# Nanobody replacements against phosphoribosyl-ATP pyrophosphatase

The starting design was a 123-residue nanobody (VHH) lying across a largely helical face of phosphoribosyl-ATP pyrophosphatase from Pseudomonadota. All structures and outcomes here are computational predictions, untested by experiment.

Target sequence: MNNPNDIDFLLELEAVIESRKNANTDDSYTAELFAGGPTRIAQKIGEEGVELALAAVQGQRDEIVGEAADLIYHLLVLLKSQDLSLVDVVNELRARHR

Starting nanobody: QVQLQESGGGLVQAGGSLRLSCTTSGFTSSRVEFSWFRQAPGEEREFVGAISKRGGFTDYADSVKGRFTISRDNAKNTFYLQMNSLKTEDTAVYYCAAVDLSNIISDQGTHYWGQGTQVTVSS

Here is the predicted structure of the unmutated complex.
């Protein structure tokens, strides 16, 4: 099931994130994020957003992709922490496309 | 094999300072966030502070904010906890911890822990 060029992987990633909600926080970063709650997750999103912007301004192409991946991951964690999904976001964007 | 090793612990009088070091090895990526935790006898392990992958962001527990400073030196594979204005309630075993964000999807553990170093603050 590992297709790195398939955007549907983000749906698989959501399932992985969901499966880690109740994992041991000493062993799982994602469980630690859920235990820290929305404030903790929102803080990480802000940090990754700034790190992505800095990578872009400094012309560090490898860092751009890595920071974007970090941001997307924490976005998905935030959505799942609020019982929302990537599909909800896509539906909102689709509704704006006209 | 990922390893973290703390050093710099010891006995210090209240109001004094200590600098802890955490030397790291075996990471295959630069996408590692570092943090410090502590555990006093009979207590739960407590978050102390964290530093982001690039070092641009730090976060601290309220109990240490303004007194402790985390920094990292990626060239030396080391990160630090500078502890100032120490209080007797800071007495604990201090653990460095790391999260490798490149591995957060893997079934392998994403957290790595050091062995701990004792800090004792006498009155």
């Amino acid at each position: 099931m590992n297709n790195p060029n398939d955007i549907d992987f983000l749906l698989e990633l959501e399932a992985v994130i969901e499966s880690r909600k109740n994992a041991n926080t000493d062993d799982s970063y994602t469980a630690e994020l859920f235990a820290g709650g929305p404030t903790r997750i929102a803080q990480k999103i802000g940090e990754e957003g700034v790190e992505l912007a800095l990578a872009a301004v400094q012309g560090q192409r490898d860092e751009i992709v890595g920071e974007a991946a970090d941001l997307i991951y924490h976005l998905l964690v935030l959505l799942k922490s609020q019982d929302l999904s990537l599909v909800d976001v896509v539906n909102e964007l689709r509704a704006r496309h006209r | 094999q990922v390893q973290l090793q703390e050093s710099g612990g010891g006995l210090v009088q209240a109001g004094g300072s200590l600098r802890l070091s955490c030397t790291t090895s075996g990471f295959t990526s630069s996408r590692v966030e570092f943090s410090w935790f502590r555990q006093a006898p009979g207590e739960e392990r407590e978050f102390v502070g964290a530093i982001s992958k690039r070092g641009g962001f730090t976060d601290y527990a309220d109990s240490v904010k303004g007194r402790f400073t985390i920094s990292r030196d990626n060239a030396k594979n080391t990160f630090y906890l500078q502890m100032n204005s120490l209080k007797t309630e800071d007495t604990a075993v201090y653990y460095c911890a790391a999260v490798d964000l490149s591995n957060i999807i893997s079934d392998q553990g994403t957290h790595y822990w050091g062995q701990g170093t004792q800090v004792t603050v006498s009155s």

Numbering is sequential along each chain, with no antibody scheme applied. The binder's Arg31 (CDR1) and Lys53 (CDR2) formed salt bridges into an acidic patch made of target Glu48, Glu51, Glu63, Glu67 and Asp70. In CDR3, Val99, Leu101, Ile104 and His111 gathered around target Tyr29, while Ile105 rested on target Phe9 and Leu13. Each round altered the current lead, meaning the best binder design so far, and only improvements were carried forward.

## Round 1: Thr110→Met

Thr110→Met in CDR3 was predicted to be tolerated, without benefit. Threonine grazed target Asp27, Ser28 and Tyr29, and the longer methionine only brushed Asp27.

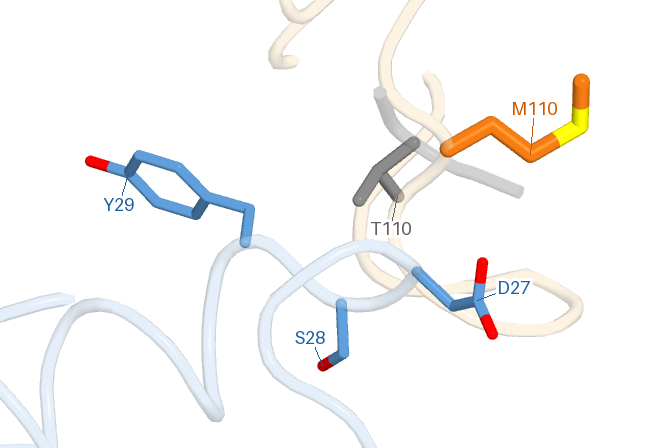
Thr110→Met, with the old side chain in gray, the new one in orange, and target Asp27, Ser28 and Tyr29 in blue. Each close-up shows one of several predicted models, with close polar atoms joined by dashes; the description keeps to bonds found in a majority of the models.

## Round 2: Ile104→Lys

Ile104→Lys in CDR3 gave a poorer predicted binder. Isoleucine had lain against target Tyr29 and Tyr73, its backbone hydrogen-bonded to target Arg20. The lysine variant could not be placed reliably, so a mismatch between its charge and this aromatic surface is only a plausible explanation.

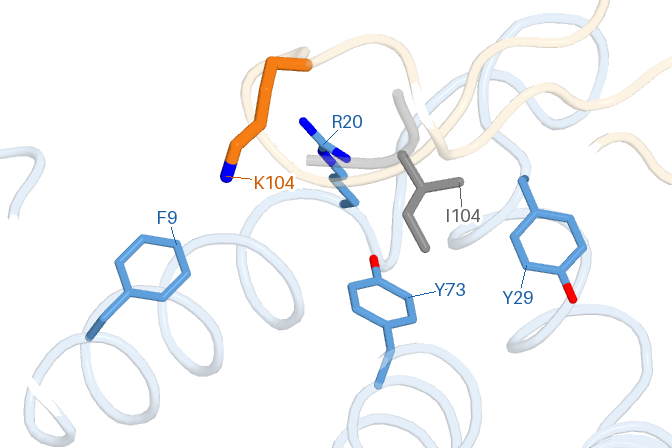
Ile104→Lys laid onto the earlier pose, near target Phe9, Arg20, Tyr29 and Tyr73.

## Round 3: Val99→Ala

Val99→Ala in CDR3 scored about level with the current lead. Alanine still met target Tyr29, suggesting that a small side chain sufficed. Elsewhere, binder Arg45 gained a salt bridge to target Asp26.

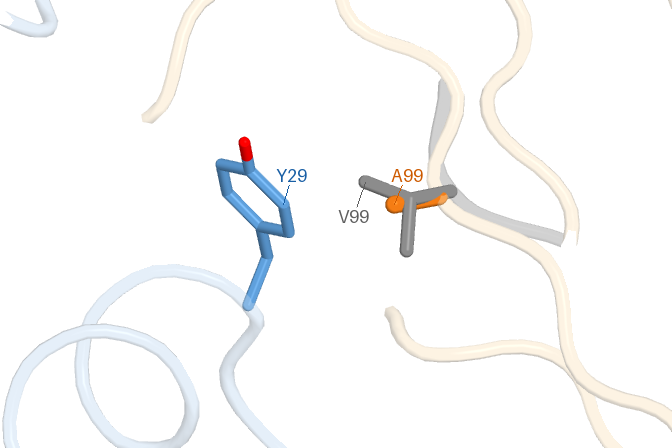
Val99→Ala beside target Tyr29.

## Round 4: Ser30→Thr

With Ser30→Thr in CDR1, predicted affinity was essentially unchanged. Either residue only skimmed target Glu63, and the added methyl group found no new partner.

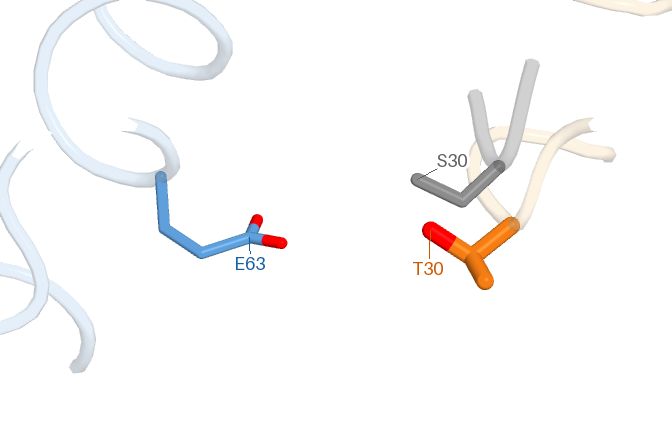
Ser30→Thr near target Glu63.

## Round 5: Arg54→Leu

Arg54→Leu in CDR2 was predicted to be neutral. Leucine kept the packing against target Glu51 but gave up arginine's hydrogen bonds to target Gln58 and Gln60, which apparently contributed little.

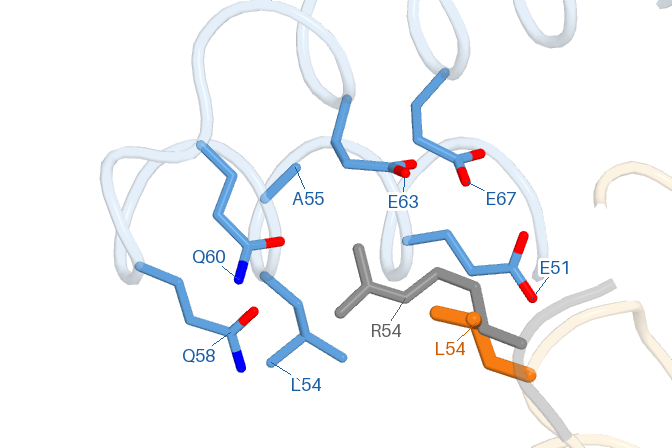
Binder Arg54→Leu among target residues including Glu51, Gln58 and Gln60.

## Round 6: Asp107→Trp

Asp107→Trp in CDR3 made a comparable predicted binder. A glancing contact with target Arg20 gave way to packing on target Ser19, and binder Arg54 gained a salt bridge to target Glu51. The starting design remained the current lead.

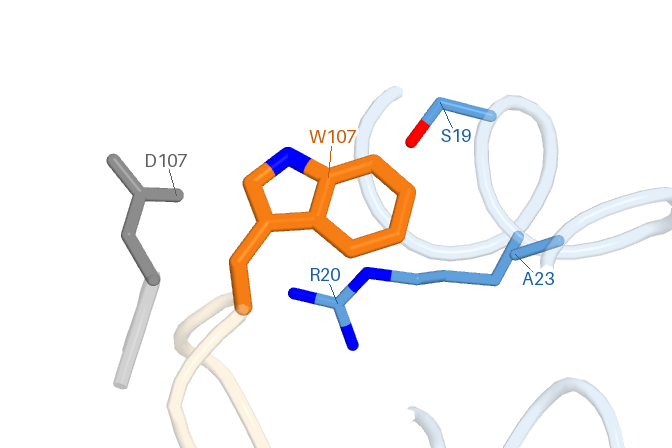
Asp107→Trp with target Ser19, Arg20 and Ala23.

## Round 7: Gly109→Tyr

Gly109→Tyr in CDR3 scored above the starting design and became the current lead. The contacts do not readily explain this, since glycine had brushed target Asp27 and tyrosine found no stable partner. Elsewhere, binder Ser52 settled against target Glu47 and Glu51, binder Lys53 traded its salt bridge to Glu51 for a backbone hydrogen bond, and binder Phe57 left target Val50. Replacing a flexible glycine may have restricted the loop's shape.

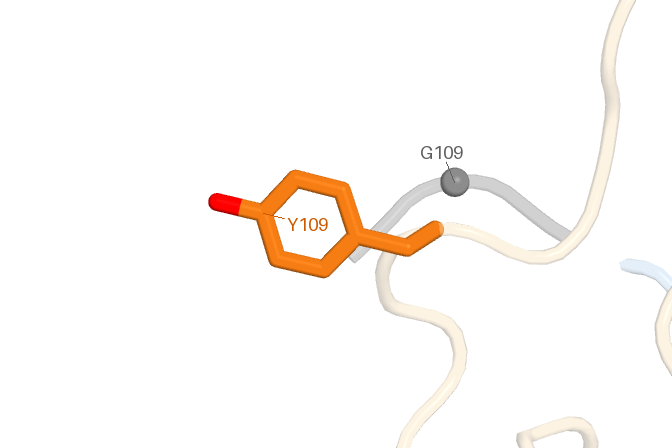
Gly109→Tyr, with the old binder laid onto the new pose and no target residue close enough to draw.

## Round 8: Arg54→Lys/Gln108→Leu/Thr110→Pro/His111→Met

Predicted affinity was higher with Arg54→Lys/Gln108→Leu/Thr110→Pro/His111→Met, and all four replacements entered the current lead. The pose shifted. Where Gln108 had lacked a lasting contact, leucine nestled against target Val16, Ile17, Arg20, Thr30 and Tyr73, a patch offering plenty of nonpolar surface. His111 had packed on target Tyr29 and Glu32 and hydrogen-bonded to the latter. Methionine instead lay along target Asp27, Ser28 and Tyr29, with a hydrogen bond between its backbone and that of Asp27.

Pro110 only grazed target Asp27, though it may have stiffened CDR3. In CDR2, Lys54 kept arginine's packing on target Glu51 and salt bridge to Glu63, lost its other contacts, and added a bridge to Glu67. Binder Glu33 also paired with target Arg40, and binder Phe37 met target Glu32. No single replacement can be credited.

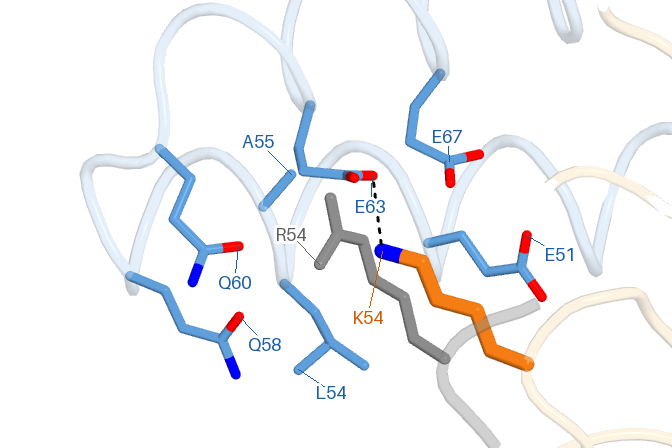
Arg54→Lys among target residues including Glu51, Gln58, Glu63 and Glu67.

## Round 9: Phe57→Arg

Phe57→Arg in CDR2 was predicted to be damaging. The ring had covered target Glu47 and Val50, whereas arginine retained only Val50 and formed no salt bridge despite the nearby acids. Binder Glu33 also lost its bridge to target Arg40. A flat, nonpolar side chain probably fits this helix surface better.

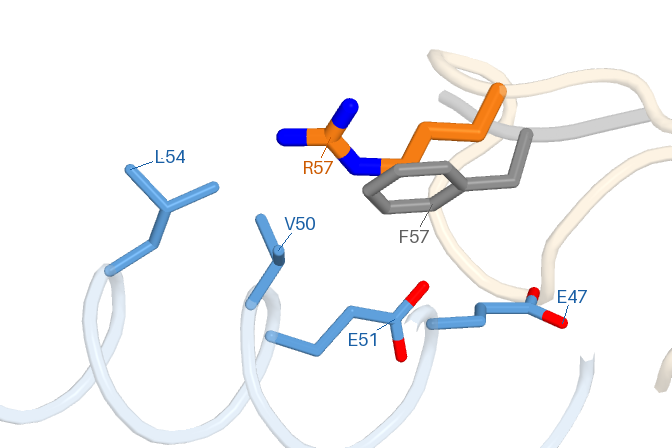
Phe57→Arg with target Glu47, Val50, Glu51 and Leu54.

## Round 10: Tyr109→Lys

Tyr109→Lys scored below the current lead. In the pose adopted in round 8, Tyr109 packed against target Tyr29 and Tyr73 and shared a backbone hydrogen bond with Tyr29. Lysine merely skimmed target Asp27, and binder Leu108 came away from target Val16, Ile17 and Thr30. The ring therefore seems to help seat its neighbor.

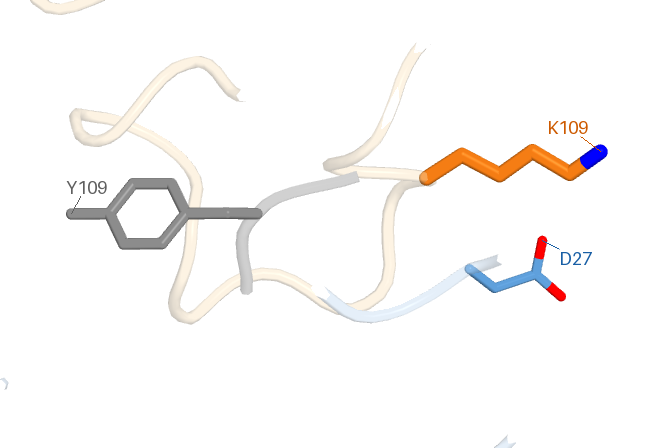
Tyr109→Lys near target Asp27, with the old binder laid onto the new pose.

## Round 11: Met111→Asp

Predicted affinity was far lower with Met111→Asp. Methionine's packing on target Asp27, Ser28 and Tyr29 and its backbone hydrogen bond vanished, and aspartate made no lasting contact. Binder Leu108 left target Val16, while binder Ile104 and Ile105 resumed some of their starting contacts. Repulsion from target Asp26, Asp27 and Glu32 may have compounded the lost packing.

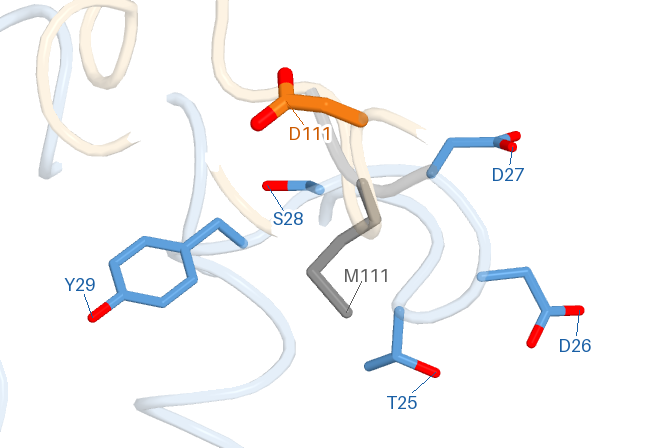
Met111→Asp beside target Thr25 through Tyr29.

## Round 12: Asp107→Thr

Asp107→Thr was predicted to be tolerated but was not kept. Aspartate's salt bridge to target Arg20 was reduced to light contact with target Val16 and Arg20, suggesting that the charge pair was dispensable.

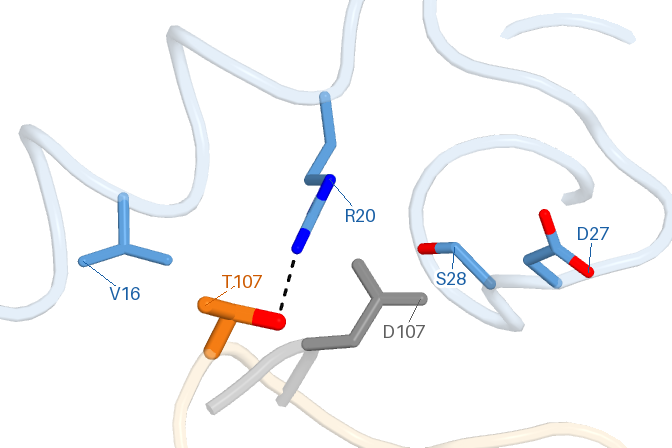
Asp107→Thr with target Val16, Arg20, Asp27 and Ser28.

## Round 13: Lys54→Arg/Asp107→Ser/Leu108→Lys/Tyr109→Lys

Lys54→Arg/Asp107→Ser/Leu108→Lys/Tyr109→Lys produced a much poorer predicted binder. Ser107 and Lys108 lost hold of the target, and Lys109 exchanged aromatic packing for a salt bridge to target Asp27. Arg54 added a bridge to target Glu51. The new charge pairs apparently could not make up for the lost nonpolar contacts, although only Tyr109→Lys had been tried alone.

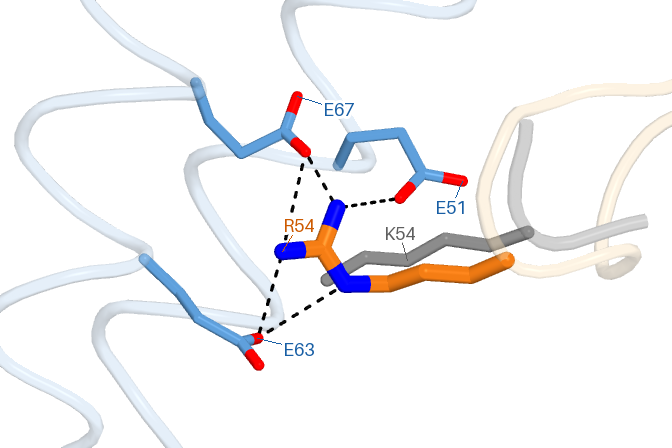
Lys54→Arg with target Glu51, Glu63 and Glu67.

## Round 14: Ala50→Tyr/Ser52→Glu/Tyr109→His/Met111→Pro

Ala50→Tyr/Ser52→Glu/Tyr109→His/Met111→Pro scored below the current lead. In CDR2, where alanine and serine had scarcely reached the target, Tyr50 packed on target Lys44 and Glu47 and hydrogen-bonded to Glu47, while Glu52 brought a like charge near target Glu51. His109 lost tyrosine's contacts. Pro111 rested on target Asp26 and Asp27 without the backbone hydrogen bond. Any of the last three replacements could have contributed.

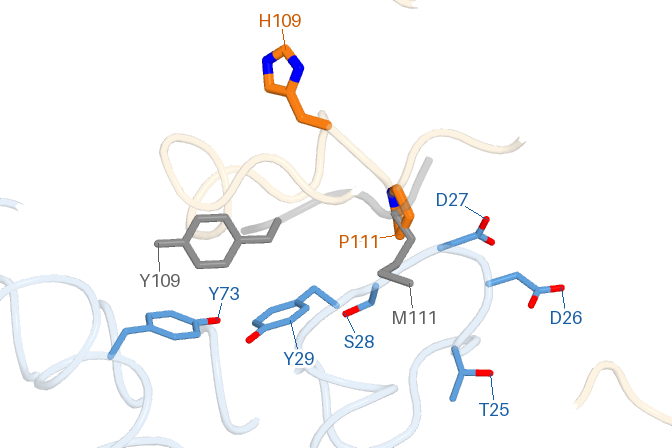
Met111→Pro and Tyr109→His with target Thr25 through Tyr29 and Tyr73.

## Round 15: Ser52→Lys

Ser52→Lys left predicted affinity about where it was. Serine had grazed target Glu47 and Glu51, whereas lysine bridged to target Glu48 but sat near the like charge of target Lys44. Binder Lys53 lost its bridges to target Glu48 and Glu67, so gains and losses may have cancelled.

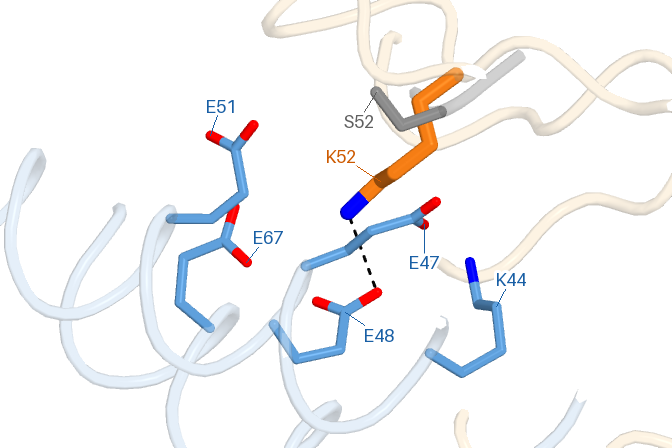
Ser52→Lys with target Lys44, Glu47, Glu48, Glu51 and Glu67.

## Round 16: Ala50→Glu/Lys53→Val/Phe57→Ile/Asp107→Glu

The combination Ala50→Glu/Lys53→Val/Phe57→Ile/Asp107→Glu was predicted to be damaging. Val53 forfeited lysine's salt bridges to target Glu48, Glu67 and Asp70, a plausible cost that was never isolated. Glu50 paired with target Arg40 and Lys44 but approached target Glu47, and binder Glu33 lost its own bridge to Arg40. Ile57 touched target Val50 and Glu51 but no longer Glu47, and Glu107 leaned on target Arg20 without a salt bridge.

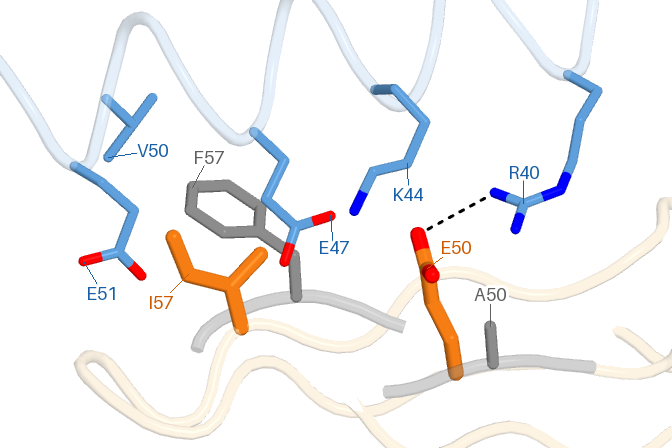
Phe57→Ile and Ala50→Glu with target Arg40, Lys44, Glu47, Val50 and Glu51.

## Round 17: Lys54→Gly/Leu108→Asn/Tyr109→Gly/Met111→Tyr

Predicted affinity was lower for Lys54→Gly/Leu108→Asn/Tyr109→Gly/Met111→Tyr. Gly54 lost the bridges to target Glu63 and Glu67, and neither Asn108 nor Gly109 stayed in contact with the target. Tyr111 covered target Ser28, Tyr29 and Glu32 but lacked the backbone bond to Asp27. These effects cannot be separated.

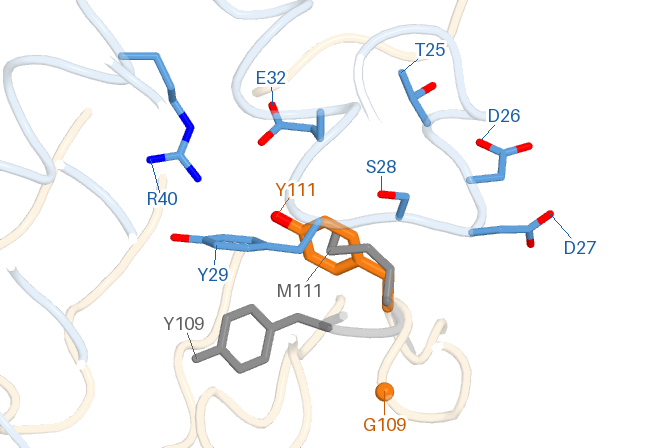
Met111→Tyr and Tyr109→Gly with target residues including Asp27, Ser28, Tyr29 and Glu32.

## Round 18: Thr58→Ala

Thr58→Ala in CDR2 scored on a par with the current lead. The hydrogen bond to target Gln43 came from the binder's backbone and survived the change of side chain.

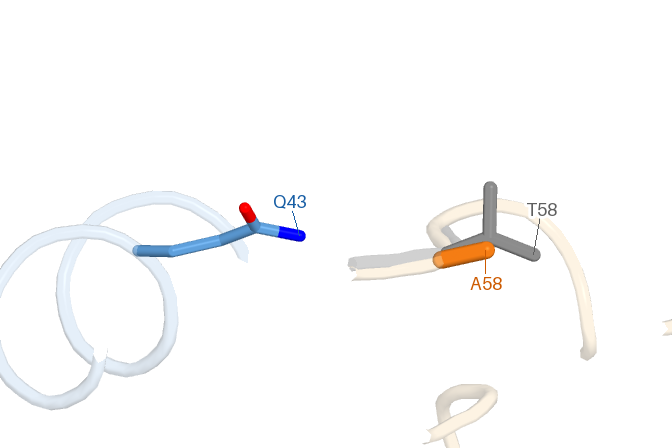
Thr58→Ala beside target Gln43.

## Round 19: Ile104→Leu

Ile104→Leu was predicted to be advantageous and joined the current lead. Ile104 had by now lost its steady hold on the target, while leucine reached target Leu13. Branching farther from the backbone probably let an equally nonpolar side chain meet that helix.

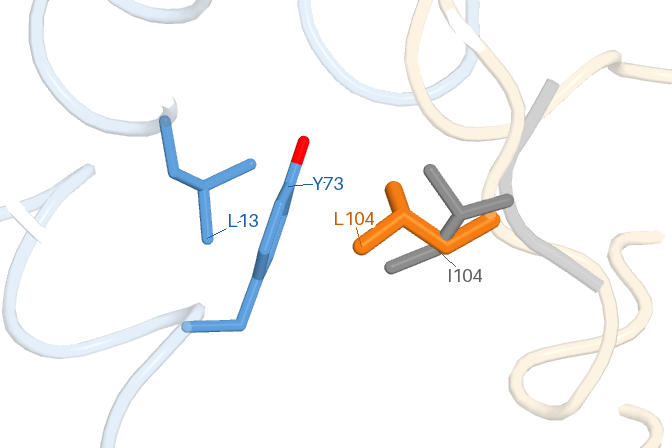
Ile104→Leu with target Leu13 and Tyr73.

## Arg54→Lys/Ile104→Leu/Gln108→Leu/Gly109→Tyr/Thr110→Pro/His111→Met

The best design combined the replacements from rounds 7, 8 and 19. It scored far above the starting design, and its interface was predicted with confidence.

Final nanobody: QVQLQESGGGLVQAGGSLRLSCTTSGFTSSRVEFSWFRQAPGEEREFVGAISKKGGFTDYADSVKGRFTISRDNAKNTFYLQMNSLKTEDTAVYYCAAVDLSNLISDLYPMYWGQGTQVTVSS

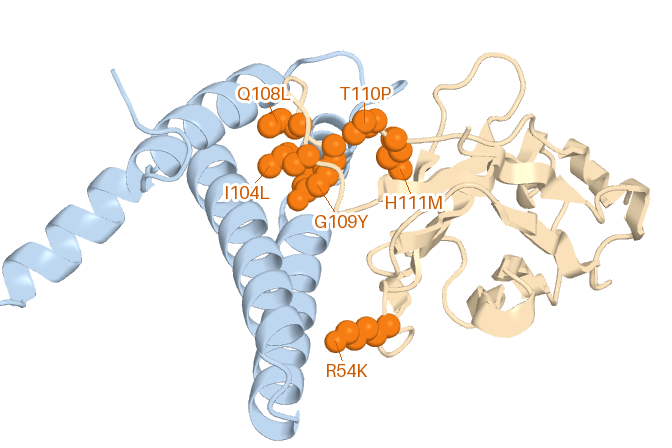
The final complex, with the target in pale blue, the binder in pale orange, and side chains that differ from the start as orange spheres.

## What this target wants from a binder

The predictions favor a nonpolar CDR3 face: Leu104 on target Leu13, Leu108 on target Val16, Ile17 and Thr30, Tyr109 on target Tyr29 and Tyr73, and Met111 along target Asp27 to Tyr29. Backbone hydrogen bonds from binder positions 109 and 111 accompany this packing. The evidence for Leu108 comes only from combined replacements.

At the acidic patch, the favored design presents the positive side chains of Arg31, Lys53 and Lys54, although Arg31 was never varied and position 54 accepted leucine in the starting pose. Nearby, binder Phe57 supplies a ring for target Glu47 and Val50, and binder Glu33 pairs with target Arg40 and Lys44.

Binder positions 30, 52, 58, 99, 107 and 110 tolerated the single replacements tried, without predicted gain. The predictions argue against lysine at 104 or 109, arginine at 57 and especially aspartate at 111, and more generally against giving up nonpolar packing for extra charge.